# A minibinder against a Crocinitomix response regulator

Target, the Crocinitomix response regulator: MGKEQISVMLVDDSEVDAFLVEEVLKSSNLFDRIDIYDNSSEALNFILNTSDSQSLPDLILLDINMPVIDGFEFIDSVADEYDDGFEPVVFVVTSSQQMRDYESFDKQYTASEFLKKPIELELFKQKVLKYFPALKF

Starting minibinder, 66 residues: SKEETLAKIQLILEILKSLEDPEALKRFYRFVKRFNKRMGYHDEPFPELLARIAAAIAEVEEKNRQ

Computed backbone of the complex, before any changes:
Amino acid sequence: MGKEQISVMLVDDSEVDAFLVEEVLKSSNLFDRIDIYDNSSEALNFILNTSDSQSLPDLILLDINMPVIDGFEFIDSVADEYDDGFEPVVFVVTSSQQMRDYESFDKQYTASEFLKKPIELELFKQKVLKYFPALKF
Amino acid sequence: SKEETLAKIQLILEILKSLEDPEALKRFYRFVKRFNKRMGYHDEPFPELLARIAAAIAEVEEKNRQ
Repeated sequence: MGKEQISVMLVDDSEVDAFLVEEVLKSSNLFDRIDIYDNSSEALNFILNTSDSQSLPDLILLDINMPVIDGFEFIDSVADEYDDGFEPVVFVVTSSQQMRDYESFDKQYTASEFLKKPIELELFKQKVLKYFPALKF
Repeated sequence: SKEETLAKIQLILEILKSLEDPEALKRFYRFVKRFNKRMGYHDEPFPELLARIAAAIAEVEEKNRQ
């Protein structure tokens, strides 16, 4: 299969942090669409209300500075859409302190990876290729 | 906080310099300038930080010409 790029949605309530993540996403050359939301409710509303399945992301990066439970509620809401055929890969991107909190809940949630901020280009590409091995470098 | 924001911007600058992409640094310069204006960050060290980003742009552009 010759697909060279996928779509990614970034959910991050820190404008400054989101800038860096977006630049890393661009530098990876893995994505043909990058959509950024500063609010998890708005991102979820897009997912739930979009009629065009091709507009839905292949990968979601969830980077929110909020109580761990609110991040898991977003992940659960996305998982509820799996029966409708929407099964994105979800990466949680978080600070070192929040990383431990998210990892402690790992077995109860559908997140595919937990990445520590700041994300590093080569490690990030490695993680994406694990879930999308058909991508061209 | 203002101090946390400063530390983040400084860290991002170093990461973007390592990408050696002057266009990324130019986007960062415009981003920080607009962000500082909206947040009311008019006093040092924010103007000096913008100057450092501009210097990084020039440095990377010179390196790419070689």

The site is mostly helical, with the target's nonpolar Val16, Phe19 and Leu20 lying among its acidic Glu15, Asp17 and Glu23, and its Pro118 on a nearby loop. Binder helices 1 and 2 cover this surface. Every complex described here is a model, and every binding outcome is a prediction rather than a measurement.

Each mutant is made from and compared with the template, the best design so far. Replacements are always in the binder, and target residues are marked as such.

## Around target Phe19 and Glu15

Leu16Tyr replaces a helix 1 leucine that rests against target Glu23. Computed binding goes down sharply. The tyrosine reaches target Phe19 and Leu20 as well, but binder Arg27 and Ile15 lose their respective contacts with those residues, suggesting that the ring crowds its neighbors.

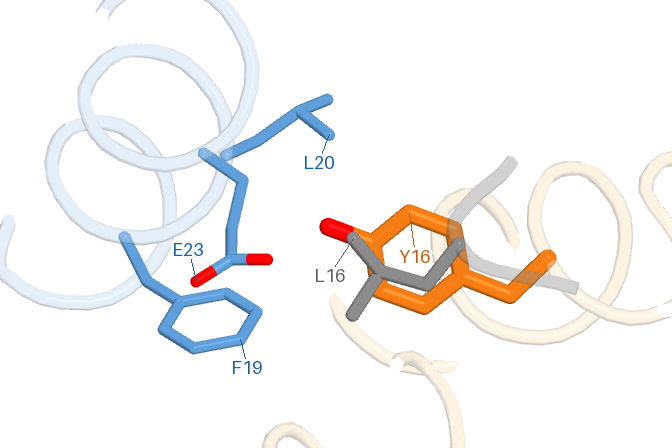
Leu16Tyr, with the old side chain in gray, the new one in orange, and target Phe19, Leu20 and Glu23 in blue. Throughout, dashed lines are the polar contacts of just the one model drawn; the text follows the consensus of the predictions, so the two can differ.

Arg27Glu, Phe28Val and Phe31Asn change three helix 2 residues that touch target Phe19; the arginine also forms a salt bridge with target Glu23. The mutant badly underperforms in silico. No reliable binding arrangement emerges, plausibly because aromatic packing is lost and one acid now faces another.

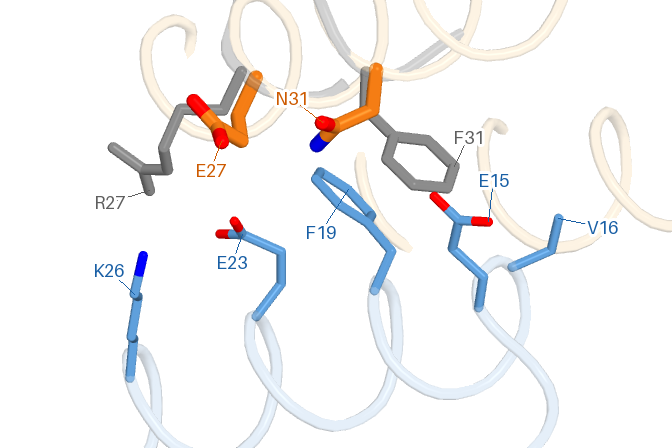
Phe31Asn and Arg27Glu overlaid on the template pose, near target Val16, Phe19 and Glu23.

Arg27Met, Phe31Tyr and Phe35Leu alter the helix 2 face that spans target Glu23, Phe19, Val16 and Glu15. The set is predicted to be very damaging. Although the aromatic replacements look modest, the binder cannot be placed with confidence, and the three effects cannot be separated.

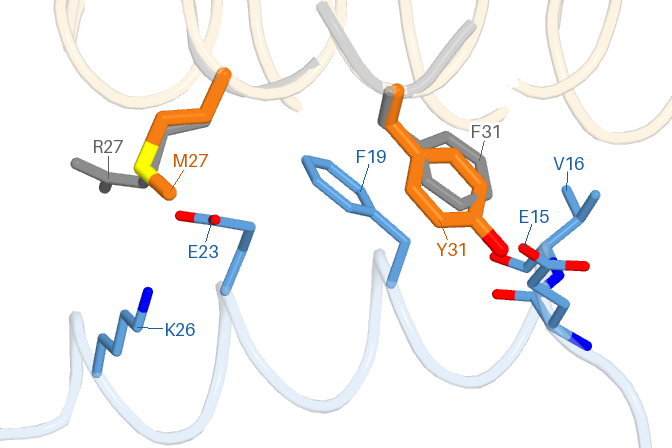
Phe31Tyr and Arg27Met overlaid on the template pose, near target Glu15, Phe19 and Glu23.

Leu11Met and Ala24Met change residues that graze the target, the first at Pro118 and the second at Phe19 and Glu23, while Phe35Lys replaces a ring lying on target Glu15 and Val16. Together they are expected to hurt greatly. The pose becomes uncertain; crowding or a charge beside the valine could be responsible.

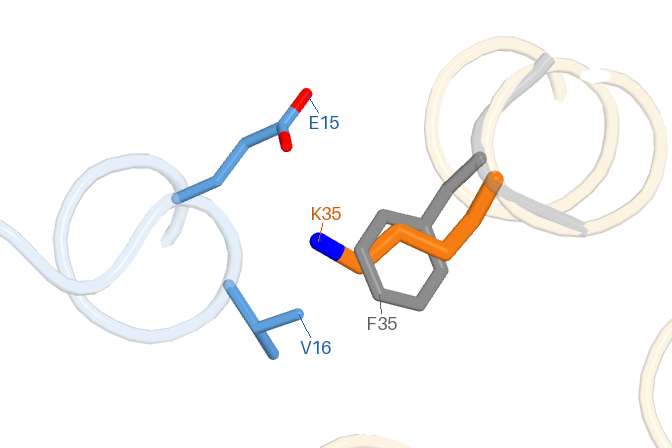
Phe35Lys overlaid on the template pose, beside target Glu15 and Val16.

Ile12Leu reshapes a contact with target Val16 and Leu20, and Arg27Glu and Arg38His replace the salt bridge partners of target Glu23 and Glu15. Computed binding falls steeply, leaving no dependable pose. A less positive binder probably suits this acidic surface poorly, though Ile12Leu may contribute.

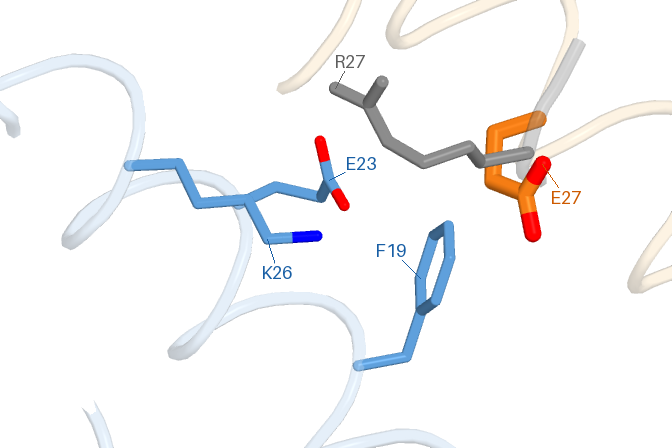
Arg27Glu with target Phe19, Glu23 and Lys26.

Phe31Val alone shrinks the residue covering target Glu15, Val16 and Phe19. It is predicted to be severely damaging, and the model finds no convincing placement. Valine is also nonpolar, so the ring's reach and breadth seem to be what matter.

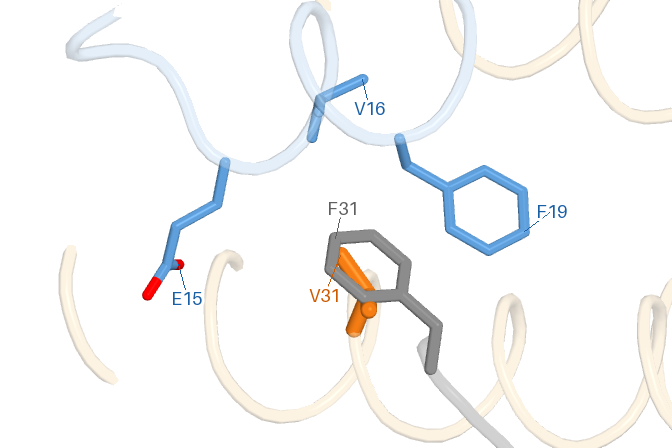
Phe31Val with target Glu15, Val16 and Phe19.

## The flanks, from target Ser27 to Glu15

Leu19Tyr enlarges a residue that brushes target Ser27 and Leu121, alongside Arg27Gln and Phe28Asp, both at contacts with target Phe19. This mutant underperforms by a wide margin in silico. Its pose is unresolved. Aspartate against an aromatic ring is a likely liability, but it is not tested alone.

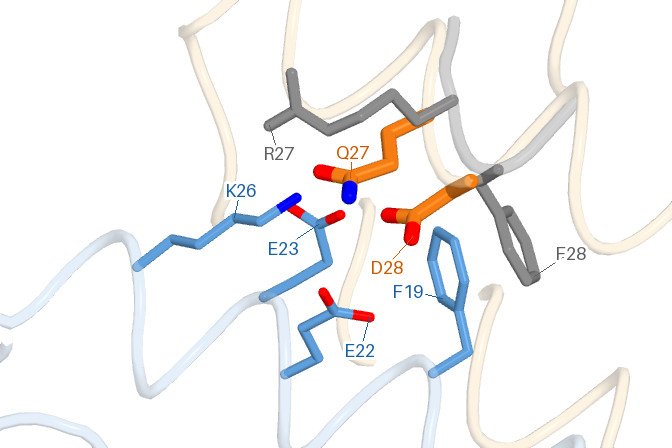
Arg27Gln and Phe28Asp overlaid on the template pose, near target Phe19, Glu22, Glu23 and Lys26.

Ala24Arg puts a long, positive side chain where helix 2 only skims target Phe19 and Glu23. Computed binding drops heavily, with no trustworthy complex to inspect. Limited room or repulsion from target Lys26 may outweigh any attraction to the glutamate.

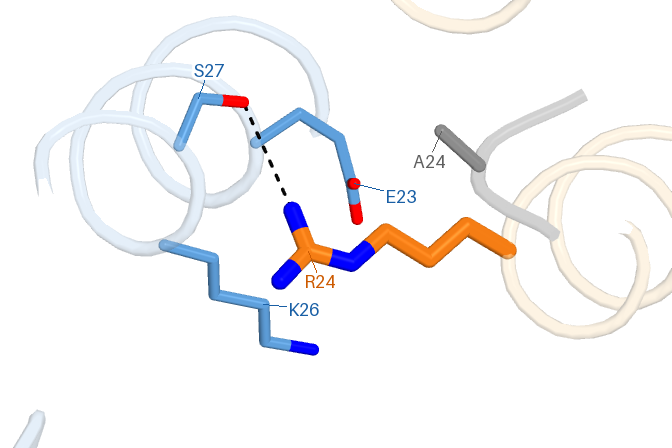
Ala24Arg with target Glu23, Lys26 and Ser27.

Phe35Met exchanges the ring on target Glu15 and Val16 for a flexible nonpolar chain. It is predicted to be tolerated, without gain, and is not kept. Methionine meets both residues only lightly, so close packing here appears dispensable.

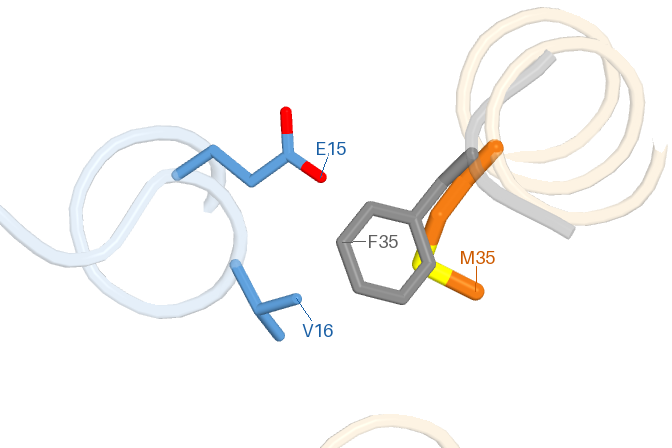
Phe35Met with target Glu15 and Val16.

Ile15Tyr and Leu16Tyr, combined with Phe35Met, add rings where helix 1 meets target Leu20, Pro118 and Glu23. The combination is expected to hurt substantially. No reliable pose results. Leu16Tyr could account for the loss, given its effect alone, so the effect of Ile15Tyr remains unknown.

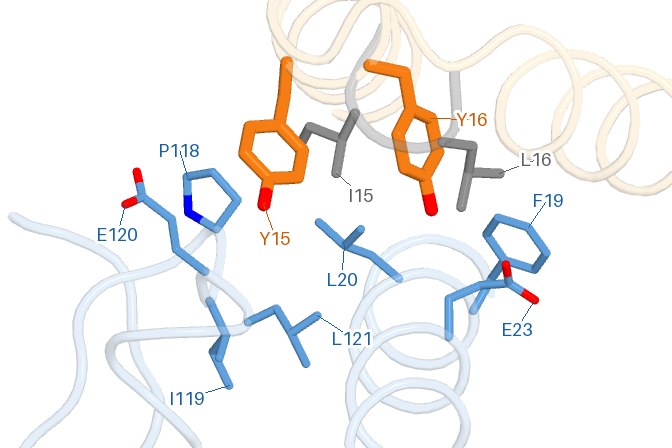
Ile15Tyr and Leu16Tyr with target Phe19, Leu20, Glu23 and Pro118 through Leu121.

Arg38Gln removes the charge that pairs with target Glu15. Computed binding is about unchanged, and the starting design remains the template. Glutamine hardly reaches the glutamate, and binder Phe35 also loses its contact there. The salt bridge probably adds little, as is common where water competes for charges.

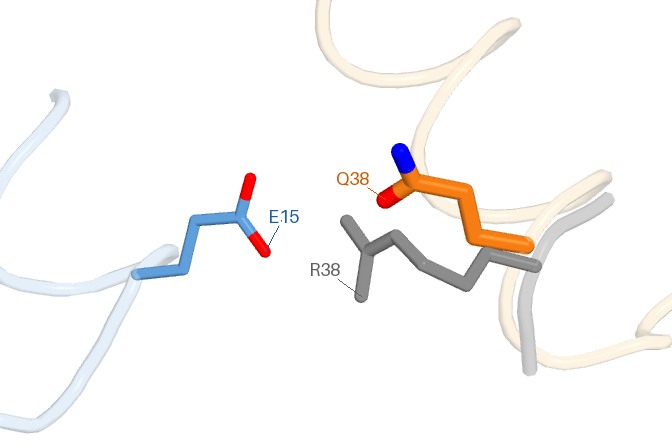
Arg38Gln with target Glu15.

## Along binder helix 1

Ile9Leu moves the branch point of a side chain that only grazes target Val16. The mutant outperforms the template in silico and takes its place. Leucine sits against the valine, and binder Leu19 now meets target Ser27. Leucine's shape and greater helix preference may seat helix 1 more snugly.

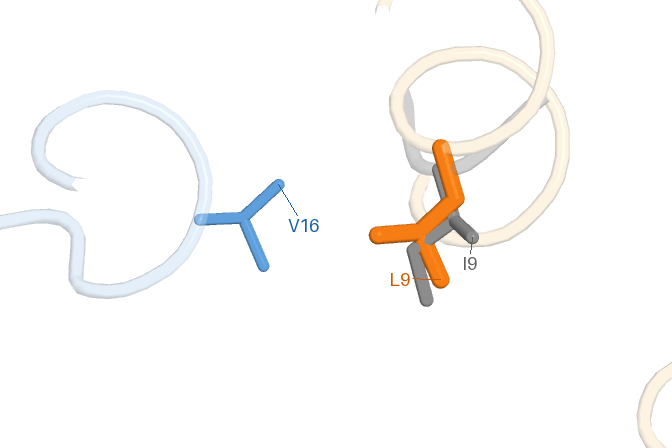
Ile9Leu with target Val16.

Leu19Lys introduces a charge where leucine now lies against target Ser27 and Leu121. Computed binding goes down. Lysine makes no lasting contact, and binder Leu16 loses its packing with target Glu23, suggesting that this end of the helix benefits from a nonpolar anchor.

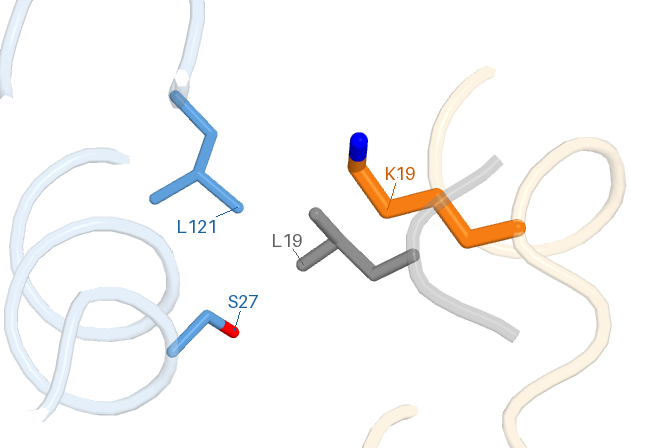
Leu19Lys with target Ser27 and Leu121.

Leu16Met places an unbranched chain at the contact with target Glu23. It is predicted to be neutral, so leucine stays. Methionine touches target Phe19, Leu20 and Glu23, as tyrosine does, but its flexibility presumably spares its neighbors. The added contacts bring no evident benefit.

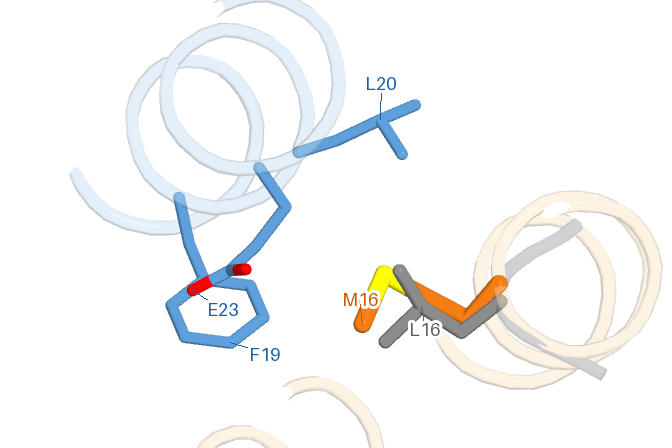
Leu16Met with target Phe19, Leu20 and Glu23.

Leu19Trp enlarges the residue on target Ser27 and Leu121, Ala24Pro changes a faint contact with target Phe19 and Glu23, and Ala54Arg alters a helix 3 residue outside the interface. The set is predicted to be advantageous, and all three enter the template. Tryptophan spans target Glu23, Val24, Ser27 and Leu121, while proline makes only light contact and Arg54 none that persists. Binder Ile12 gains packing with target Phe19, and binder Arg27 gains packing with target Glu23 as binder Leu16 loses it. The broad tryptophan ring is a plausible cause, but no mutant isolates it.

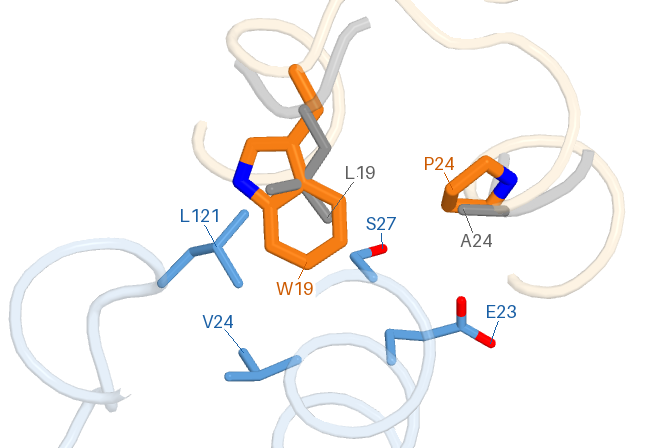
Leu19Trp and Ala24Pro with target Glu23, Val24, Ser27 and Leu121.

Leu16Asp replaces a leucine that now only brushes target Phe19, Leu20 and Glu23. Computed binding plunges, and the binder's placement becomes uncertain. Even a lightly engaged position can be selective: aspartate would probably shed water beside nonpolar groups while being repelled by the glutamate.

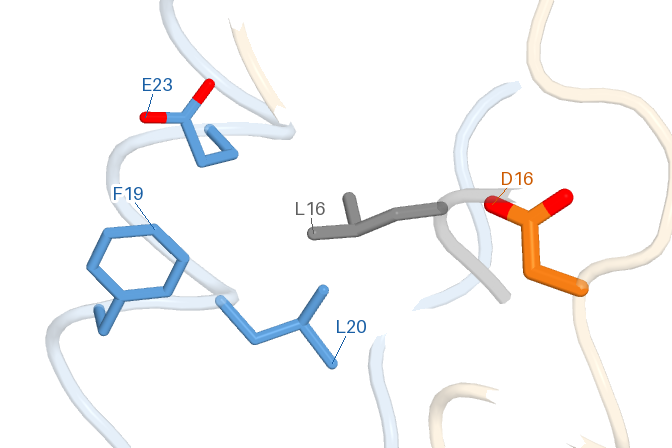
Leu16Asp overlaid on the template pose, near target Phe19, Leu20 and Glu23.

## The aromatic face of binder helix 2

Phe31Val, Phe35Met and Arg38Lys change three partners of target Glu15; both rings also cover target Val16. The mutant falls far below the template in silico. Val31 retains only target Phe19, Met35 only target Val16, and Lys38 forms no salt bridge. The single replacements point to Phe31Val as the likely main cause.

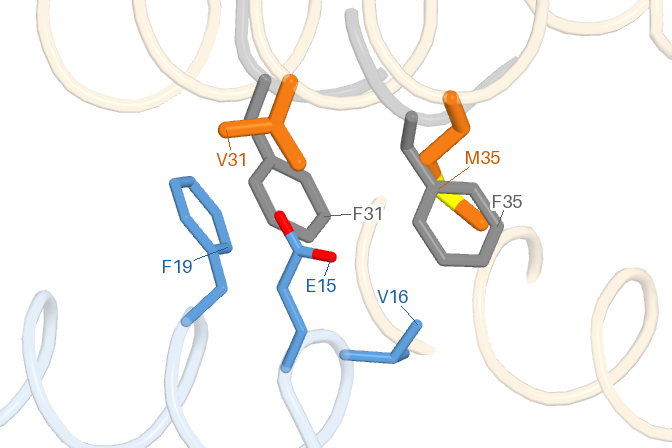
Phe31Val and Phe35Met with target Glu15, Val16 and Phe19.

Phe28Trp, Phe31Trp and Phe35His swap the rings covering target Glu15, Val16 and Phe19 for other aromatics. They are predicted to be strongly damaging. Both tryptophans keep the old partners, but histidine merely grazes target Glu15. Binder Leu11, Ile12 and Arg27 lose packing with target Pro118, Phe19 and Glu23, respectively, so the larger rings may prop the interface apart.

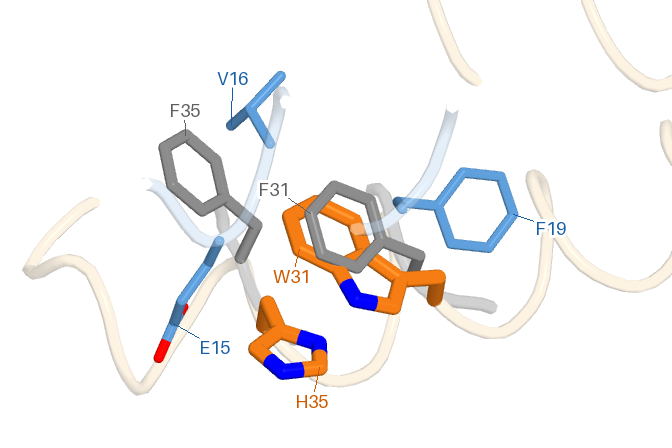
Phe31Trp and Phe35His with target Glu15, Val16 and Phe19.

## The whole interface

The best design carries Ile9Leu, Leu19Trp, Ala24Pro and Ala54Arg. It far outperforms the starting design in silico, and its interface is modeled with confidence.

Final sequence: SKEETLAKLQLILEILKSWEDPEPLKRFYRFVKRFNKRMGYHDEPFPELLARIRAAIAEVEEKNRQ

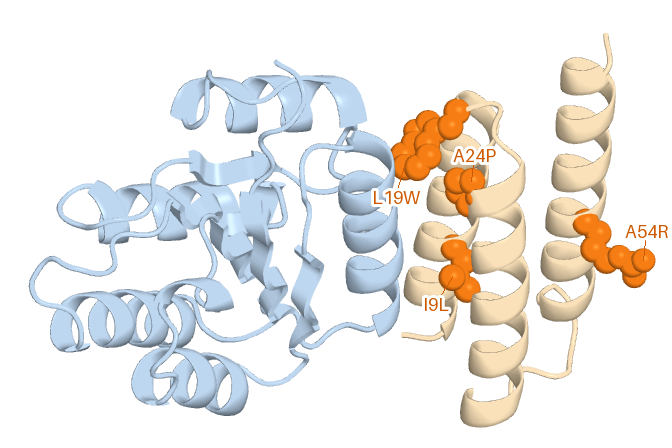
The final complex, with the target in pale blue, the binder in pale orange and the replaced side chains as orange spheres.

The predictions favor a closely fitted nonpolar cover over target Val16, Phe19 and Leu20, supplied by binder Leu9, Ile12, Ile15, Phe28 and Phe31. Single replacements support Leu9 and Phe31 most directly. Binder position 19 appears to suit a large nonpolar residue reaching toward target Leu121, and position 16 accepts leucine or methionine. Binder Lys8 and Arg27 complement target Asp17 and Glu23, though neither is tested alone. Binder positions 35 and 38 are more forgiving, individually tolerating methionine and glutamine, respectively.

In the binder, the predictions argue against shrinking Phe31, tyrosine or aspartate at 16, lysine at 19, arginine at 24, and replacing several of the main helix 2 contacts at once.